The target is an EthD domain-containing protein from Aspergillus mulundensis.

Target sequence: MVVTLLIIMHRKPSLSPAEFRQEYEAHIELIKHLTGELFPLSHRRTYIARTSSAPTPAAPVPVPVPVPSAPASTPTPTTSKSPTSPHPTTSTSPTTTETAPEPPACISLHPPSTASSLFGFDVISEATFGDDGEYERFIARMGEPAVRAQVAANITRFAEAAAVSLGVVGDVIETRRECDWGWDVGG

Starting minibinder: MRTEIQLSENETAIIEYDKDSEILTVRFELDGNSAEFQYFLDSKYKHNMGFPIDFSRDLFLAELENQ

Computed backbone of the complex, before any changes:
């Protein structure tokens, strides 16, 4: 039974999408070199299309995010009065940052604080093995300390390490549109 | 299942595996730094959780070196 491993990665903010892709493609060659015949039957990378006009932070990592500032569970409405904040005369820079009108927002089903992070990854990869034994031998090779250290060190050069995700794929089910012109040809 | 391990004088790891969701969570703390890693690990491969744990630690330490 085929085993498929999913890998999700985010680029470091210092890299462009193209630089990230170049580094990750080289990383796959490193894995291939380190694992030899144990390399997966296939390793497929799907890169999220980026227009590159936005300096997208690769990950909103950040945070040890219990930022719902109400960890005290008091969503206390800030008394929204800021009485005496010193009003800087904006002498240094009149920051009339009139935010450009953004395109009509997509409706988000998630709180705003989480919506953008759902699609923040830059690549999803599928590594496929012929059976459990091939998968197990690959994992064993990848777990050898010298191999593991080289792989980890290389990843941290181009990806956000805490945003690497791994998972084994369950069922893959696909529906395709039928091709109408082929229905009566019998072909 | 949750296990806390003292890896060294100032480094700890907290490892959790939730059988229902099949999510392995590994947290490391070292000298005021911390990171958390999550993996989907089918229970069939639970005996292999040593790899993601060790790999995560190498990632964590490598990131600290880059700071």
């Amino acid at each position: 039974m085929v085993v498929t491993l999913l890998i999700i990665m985010h680029r470091k903010p210092s890299l462009s999408p193209a630089e990230f892709r170049q580094e990750y493609e080289a990383h796959i060659e490193l894995i291939k070199h380190l694992t030899g015949e144990l390399f997966p039957l296939s390793h497929r990378r799907t890169y999220i299309a980026r227009t590159s006009s936005a300096p997208t932070p690769a990950a909103p990592v950040p945070v040890p995010v219990p930022v719902p500032s109400a960890p005290a569970s008091t969503p206390t409405p800030t008394t929204s009065k800021s009485p005496t904040s010193p009003h800087p005369t904006t002498s240094t820079s009149p920051t009339t940052t009139e935010t450009a009108p953004e395109p009509p927002a997509c409706i988000s089903l998630h709180p705003p604080s989480t919506a953008s992070s759902l699609f923040g990854f830059d690549v999803i990869s599928e590594a496929t093995f012929g059976d459990d034994g091939e998968y197990e031998r690959f994992i064993a090779r990848m777990g050898e300390p010298a191999v593991r250290a080289q792989v980890a060190a290389n990843i941290t050069r181009f990806a956000e390490a805490a945003a690497v995700s791994l998972g084994v794929v369950g069922d893959v089910i696909e529906t395709r549109r039928e091709c109408d012109w082929g229905w009566d040809v019998g072909g | 299942m949750r296990t806390e391990i003292q890896l060294s004088e100032n480094e700890t790891a907290i490892i959790e595996y939730d059988k229902d969701s099949e999510i392995l969570t590994v947290r490391f703390e070292l000298d005021g730094n911390s990171a958390e890693f999550q993996y989907f690990l089918d229970s069939k491969y639970k005996h292999n959780m040593g790899f993601p744990i060790d790999f995560s630690r190498d990632l964590f330490l490598a990131e600290l070196e880059n700071q």

All structures and binding effects described here are predicted by computation, not measured.

## Mutant 1

The binder takes asparagine in place of both Lys44 and Tyr45, glutamate in place of Asn48 and isoleucine in place of Phe51. The original residues bond to the target's Asp132 and Glu136 and cover its Tyr135, Val168, Ile139, Met142 and Gly143. Predicted affinity falls sharply, and the starting design remains the running best. No reliable complex emerges, so the mutations cannot be judged separately.

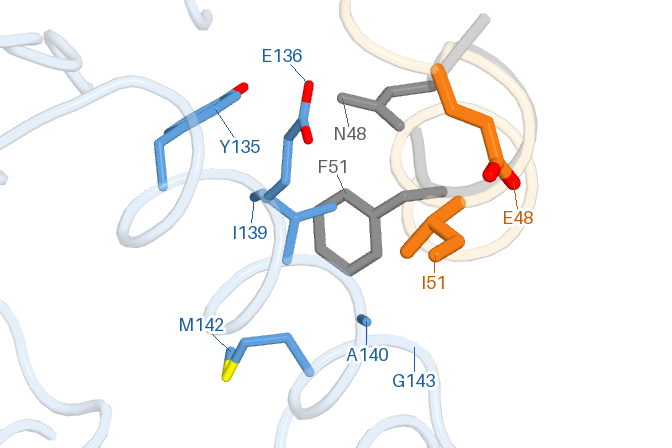
Isoleucine in place of Phe51 and glutamate in place of Asn48 near the target's Glu136, Ile139 and Met142, with old side chains gray, new ones orange and target residues blue. Throughout, dashed lines are the polar contacts of just the one model drawn; the discussion ignores those that don't recur across predictions.

## Mutant 2

Lysine goes in place of the binder's Phe51, which rests against the target's Ile139, Met142 and Gly143. This is computed to be highly unfavorable, with no dependable binding position. A charged chain is probably a poor cover for this nonpolar patch.

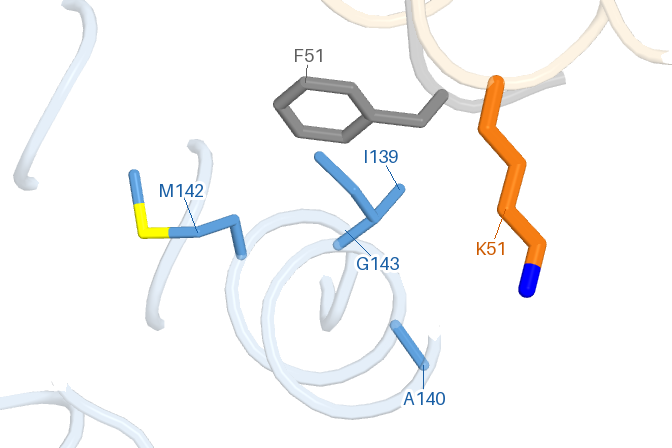
Lysine in place of Phe51, beside the target's Ile139, Met142 and Gly143.

## Mutant 3

Valine stands in place of the binder's Glu36, a strand residue that only grazes the target's Ala162. The mutation is expected to hurt. Valine grazes the same residue, but the binder moves and its Glu63 leaves the target's Thr156. The local contacts do not explain why.

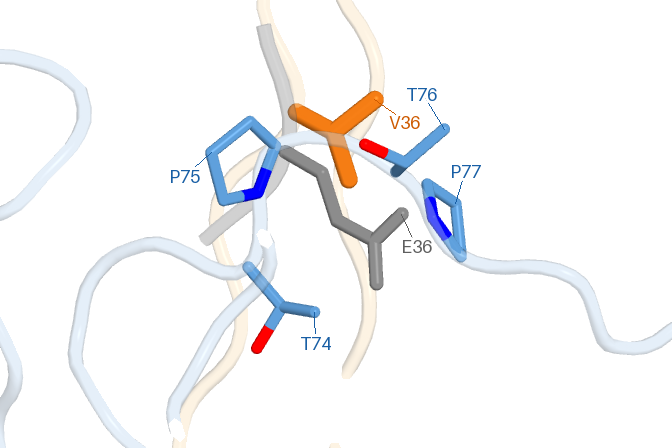
Valine in place of Glu36, with the target's Thr74 through Pro77.

## Mutant 4

This mutant has leucine in place of Ile5, serine in place of Thr12, arginine in place of Asn48 and glutamine in place of Asn66. The first two make no lasting target contact, while Asn48 and Asn66 hydrogen-bond to the target's Glu136 and Thr156, respectively. It is predicted to bind far more weakly and cannot be placed reliably. Bulky arginine may disrupt the binder's loop, but its effect is not isolated.

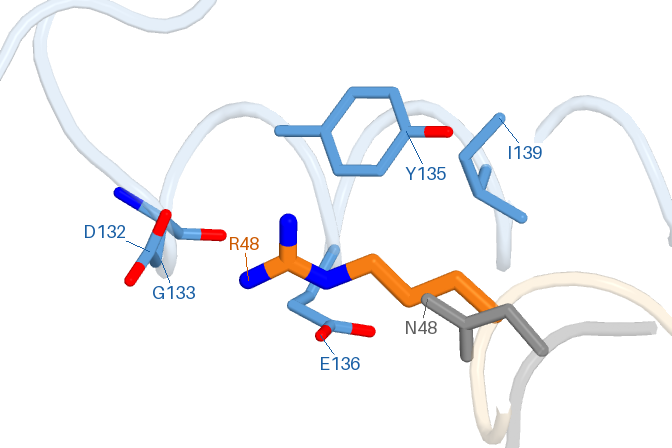
Arginine in place of Asn48, overlaid on the earlier design's pose near the target's Asp132, Glu136 and Ile139.

## Mutant 5

The binder receives histidine in place of Asn48, a hydrogen-bonding partner of the target's Glu136. Predicted affinity falls. Histidine touches Glu136 without bonding to it, and the binder's His47 loses its own bond there. The ring may be too large for the arrangement these neighbors share.

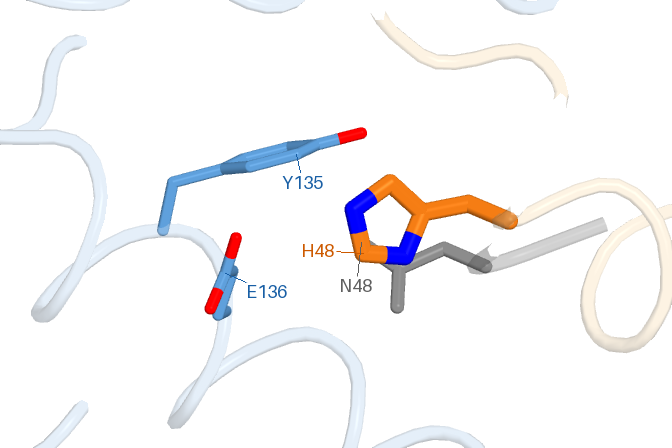
Histidine in place of Asn48, with the target's Tyr135 and Glu136.

## Mutant 6

Asparagine goes in place of the binder's Lys44, which forms a salt bridge with the target's Asp132. The mutation is expected to hurt badly. The shorter, neutral residue makes no lasting contact. The binder's Tyr45 also leaves the target's Tyr135, its Asn48 loses the bond to Glu136, and its Asp54 loses the salt bridge to Arg148. Lysine's charge and reach seem to anchor more than one position.

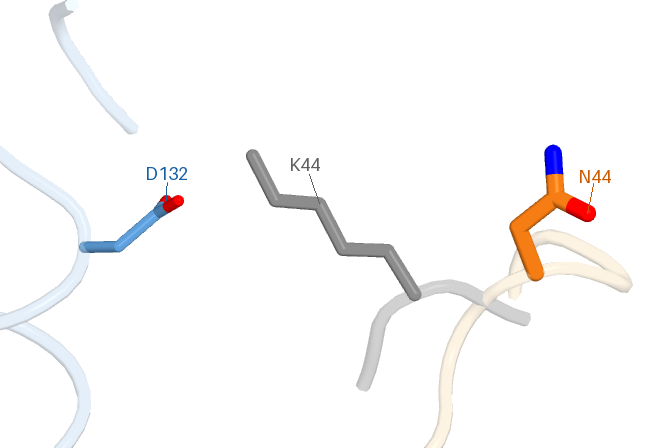
Asparagine in place of Lys44, with the target's Asp132.

## Mutant 7

Here the binder has asparagine in place of Lys44, isoleucine in place of Phe51, tyrosine in place of Asp54 and serine in place of Ala62. In order, the originals meet the target at Asp132, the Ile139 patch, Arg148 and Thr156. The set is computed to be strongly unfavorable and gives no trustworthy complex. Losing Lys44 is costly alone and could account for much of this.

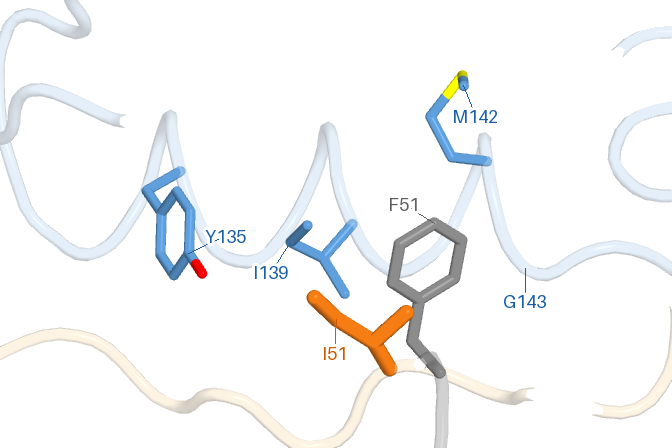
Isoleucine in place of Phe51, overlaid on the earlier design's pose near the target's Ile139, Met142 and Gly143.

## Mutant 8

The mutations are leucine in place of Phe40, glutamate in place of Asp58, aspartate in place of Glu63 and histidine in place of Asn66. Phe40 pairs its backbone with the target's Leu166 and touches Gly167. Asp58 and Glu63 form salt bridges with the target's Arg148 and Lys12, and Asn66 bonds to its Thr156.

Predicted affinity falls steeply. The backbone pairing and the Arg148 bridge survive, but the binder settles differently and its Asn48 lets go of the target's Glu136. The new Asp63 misses Lys12, and His66 merely brushes Thr156. Side-chain reach may matter here even when charge is preserved.

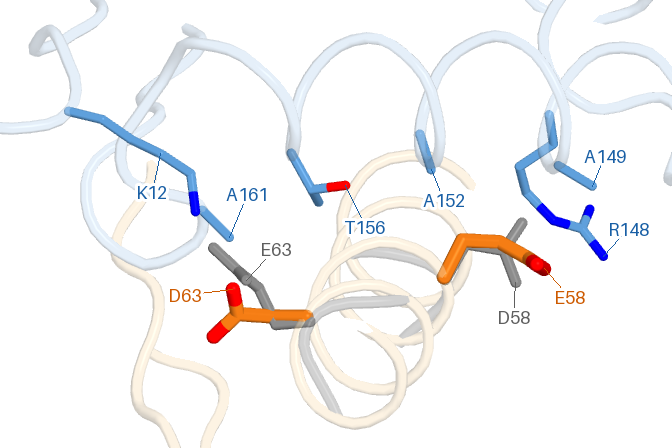
Glutamate in place of Asp58 and aspartate in place of Glu63 near the target's Arg148 and Lys12, with the old binder overlaid on the new pose.

## Mutant 9

The binder takes histidine in place of Phe37, tyrosine in place of Phe51, glycine in place of Asp58 and methionine in place of Leu59. The originals contact the target at Ala162, the Ile139 patch, Arg148, and the cluster of Ala152, Ile155 and Ala161. This mutant is predicted to bind much more weakly, with no credible placement. Glycine removes a charge and tends to loosen helices, though any of the mutations could contribute.

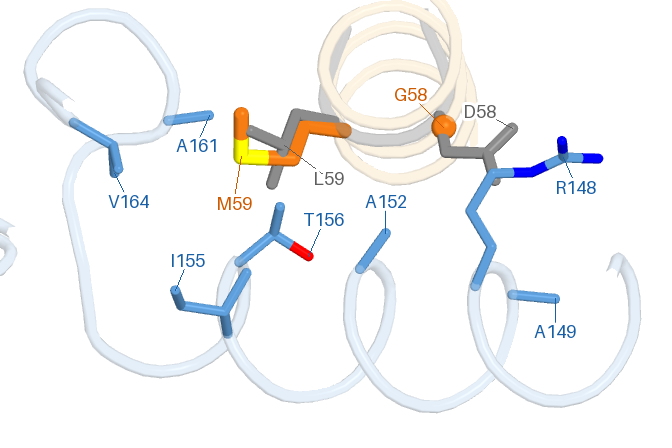
Methionine in place of Leu59 and glycine in place of Asp58, near the target's Arg148, Ala152 and Ile155.

## Mutant 10

Phenylalanine stands in place of the binder's Tyr45, which hydrogen-bonds to the target's Asp132 and lies against its Tyr135 and Val168. The change is computed to be very unfavorable. The ring now meets the target's Gly167 and Val168, the binder moves, and its His47 and Asn48 both lose their bonds to the target's Glu136. The missing hydroxyl probably holds the whole loop in register.

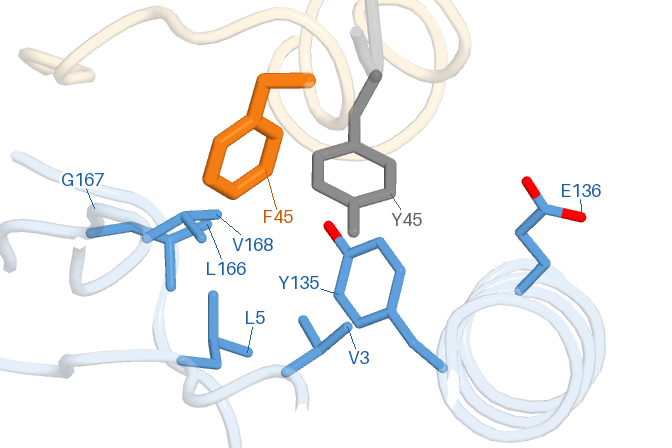
Phenylalanine in place of Tyr45, with the target's Tyr135, Gly167 and Val168.

## Mutant 11

Lysine goes in place of the binder's His47, which touches and hydrogen-bonds to the target's Glu136. Predicted affinity falls a long way. Lysine does form a salt bridge with Glu136, but the binder repositions, its Asn48 loses that same partner, and its Glu63 leaves the target's Ala161. The loop's geometry appears to matter more than an added charge pair.

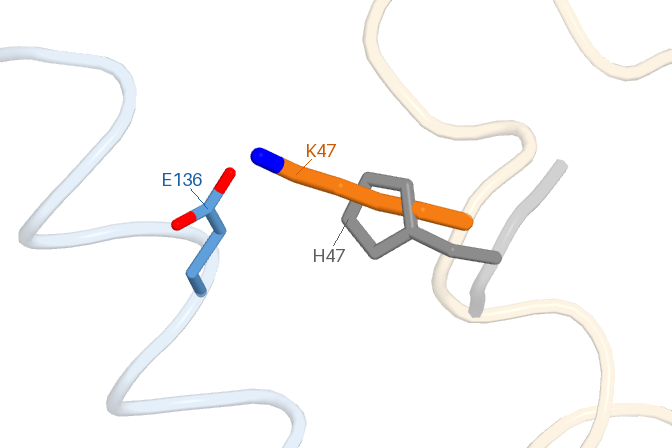
Lysine in place of His47 beside the target's Glu136, with the old binder overlaid on the new pose.

## Mutant 12

This mutant carries proline in place of Phe40, tyrosine in place of Asp54, and leucine in place of both Lys44 and Ala62. The originals hold the target's Leu166 backbone, Arg148, Asp132 and Thr156, respectively. The combination is expected to hurt severely, and no reliable complex forms. Proline cannot donate a backbone hydrogen bond, and the charges that paired with Arg148 and Asp132 are gone, so several causes are plausible.

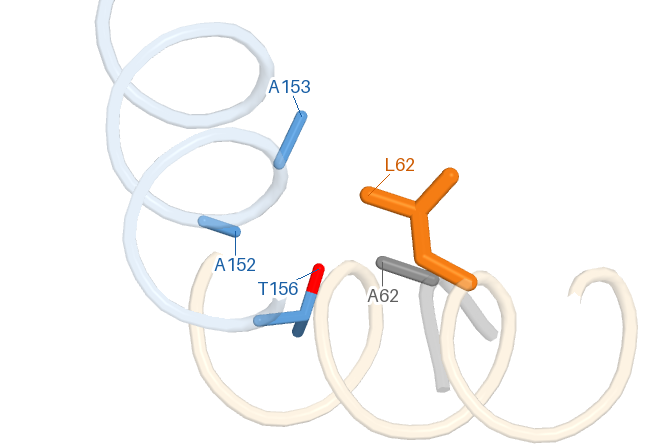
Leucine in place of Ala62, overlaid on the earlier design's pose near the target's Ala152, Ala153 and Thr156.

## Mutant 13

The binder receives methionine in place of Ala35, valine in place of Glu36, asparagine in place of Phe40 and glutamine in place of Asn66. Ala35 has no lasting contact, and Glu36 skims the target's Ala162. Phe40 meets the target's Leu166 backbone and Gly167, and Asn66 bonds to its Thr156.

Predicted affinity rises, and this mutant becomes the running best. Met35 reaches the target's Ala162, while Asn40 keeps the backbone pairing. The longer Gln66 bonds to the target's Lys12 and to both the side chain and backbone of Thr156. Met35 and Gln66 are plausible contributors, but neither is isolated. Val36 is unfavorable alone in the starting design and may simply be carried along.

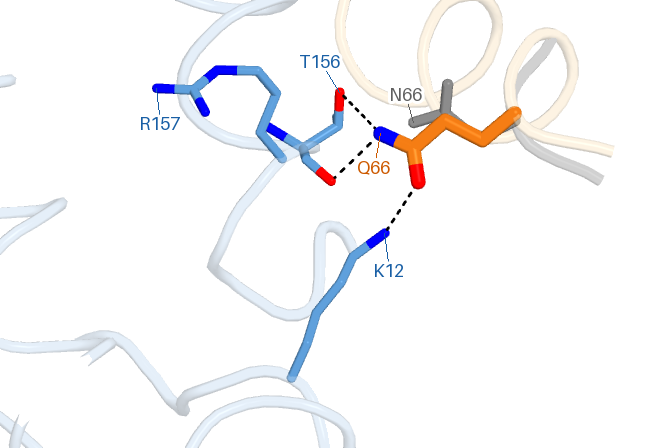
Glutamine in place of Asn66, with the target's Lys12, Thr156 and Arg157.

## Mutant 14

Aspartate goes in place of both Val36 and Asn48 of the binder, and methionine in place of both Phe37 and Phe51. Val36 grazes the target's Ala162 and Phe37 rests on it. Asn48 bonds to the target's Glu136 and now also touches Ile139, part of the patch under Phe51. The mutant is predicted to bind far more weakly than the running best, and its position is uncertain. Repulsion between Asp48 and the target's Glu136 could contribute, as could the loss of the aromatic rings.

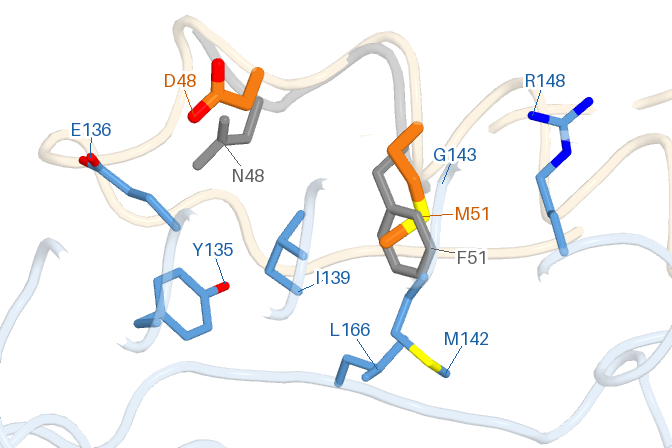
Methionine in place of Phe51 and aspartate in place of Asn48, near the target's Glu136, Ile139 and Met142.

## Mutant 15

The running best takes histidine in place of Asn48, which contacts the target's Glu136 and Ile139. This is computed to be unfavorable. Histidine touches Glu136 without a hydrogen bond, the binder shifts, and its His47 loses Glu136 altogether. The agreement with mutant 5 suggests that the small amide suits this spot in either background.

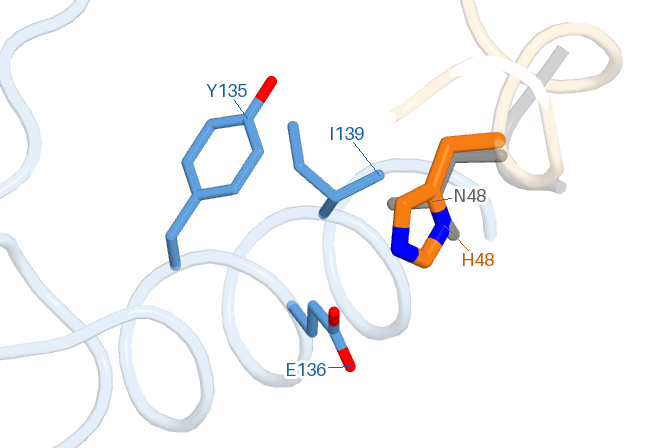
Histidine in place of Asn48, with the target's Tyr135, Glu136 and Ile139.

## Mutant 16

Histidine stands in place of the binder's Tyr39, which lies against the target's Leu166. The mutation is expected to help and joins the running best. Histidine keeps that contact and adds a hydrogen bond to the Leu166 backbone. The binder's Gln38, Met35 and Phe51 gain contacts with the target's Ser165, Ala161 and Leu166, respectively, though its Leu59 leaves Ala161. The smaller, polar ring probably lets the strands fit more closely.

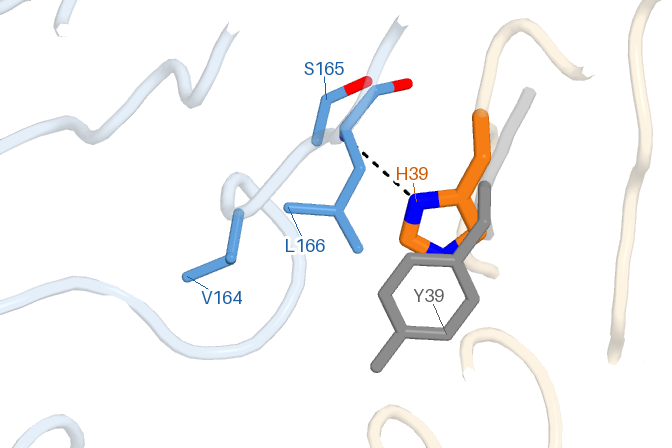
Histidine in place of Tyr39, with the target's Val164, Ser165 and Leu166.

## Mutant 17

Tyrosine goes in place of Pro52, a binder helix residue that scarcely reaches the target's Leu166. This mutant is predicted to bind more tightly and becomes the running best. Tyrosine presses against Leu166 and hydrogen-bonds to the target's Tyr135. The binder's His39 gains the target's Ser165, while its Phe51 and Phe55 give up Leu166 and Val151, respectively. The ring likely fills space that proline leaves empty.

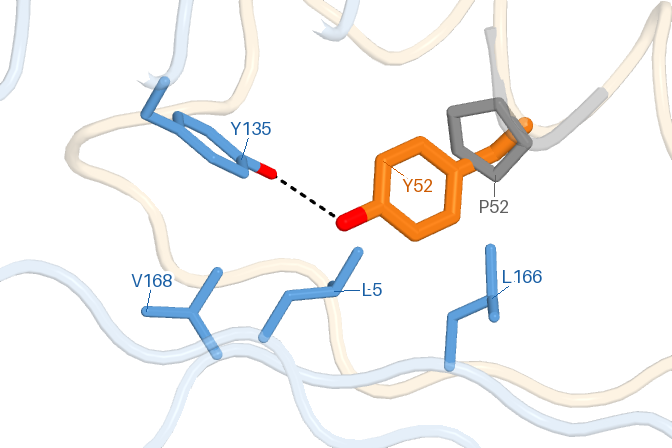
Tyrosine in place of Pro52, with the target's Leu5, Tyr135, Leu166 and Val168.

## Mutant 18

The binder takes arginine in place of Gln38, whose backbone hydrogen-bonds to the target's Ser165. Predicted affinity is essentially unchanged, so the running best keeps glutamine. The bond persists, probably because it does not depend on the side chain. The binder's Glu63 also comes near the like-charged Glu160 of the target.

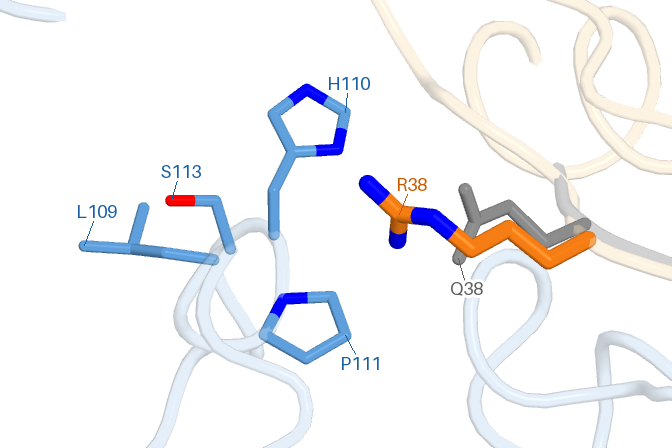
Arginine in place of Gln38, with the target's Leu109, His110, Pro111 and Ser113.

## What the target wants

The best design overall is mutant 17, predicted to bind far more tightly than the start, with a confidently modelled interface. It carries Met35, Val36, Asn40 and Gln66 from mutant 13, together with His39 and Tyr52.

Final sequence: MRTEIQLSENETAIIEYDKDSEILTVRFELDGNSMVFQHNLDSKYKHNMGFYIDFSRDLFLAELEQQ

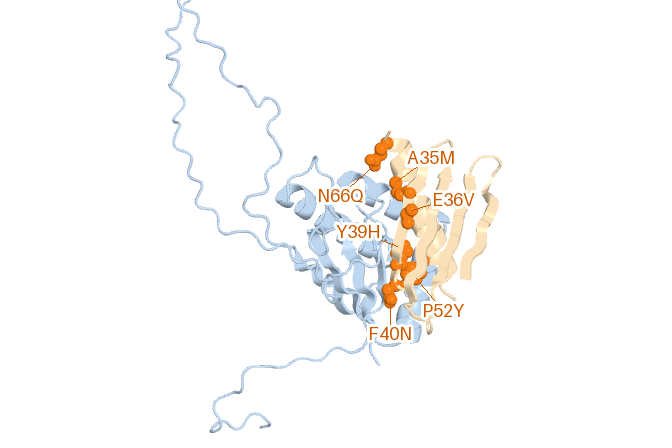
The final complex, with the target pale blue, the binder pale orange and side chains that differ from the start as orange spheres.

The predictions favor an intact binder loop facing the target's Asp132 and Glu136. That means Lys44 for charge and reach, Tyr45 for its ring and hydroxyl, and His47 and Asn48 for precisely placed hydrogen bonds. Every single mutation tried in this loop lowers predicted affinity, even one that adds a salt bridge.

Along the target's Ser165 and Leu166, they favor backbone pairing with binder positions 38 to 40, a small polar ring at 39, and tyrosine at 52 to span the target's Leu166 and Tyr135. Position 38 accepts glutamine or arginine, while proline at 40 is best avoided on chemical grounds. The favored design also covers the target's Ala161 and Ala162 with Met35 and Phe37.

On the binder's helix, the predictions favor Phe51 over the target's Ile139, Met142 and Gly143, and disfavor lysine there. The remaining contacts are less well tested. The binder's nonpolar Phe55 and Leu59 cover the target's Ala152 and Ile155, its acidic Asp54 and Asp58 pair with Arg148, and its long, polar Glu63 and Gln66 reach Lys12, with Gln66 also holding Thr156. Overall, the predictions favor keeping these anchors and adding contacts from positions that hardly reach the target.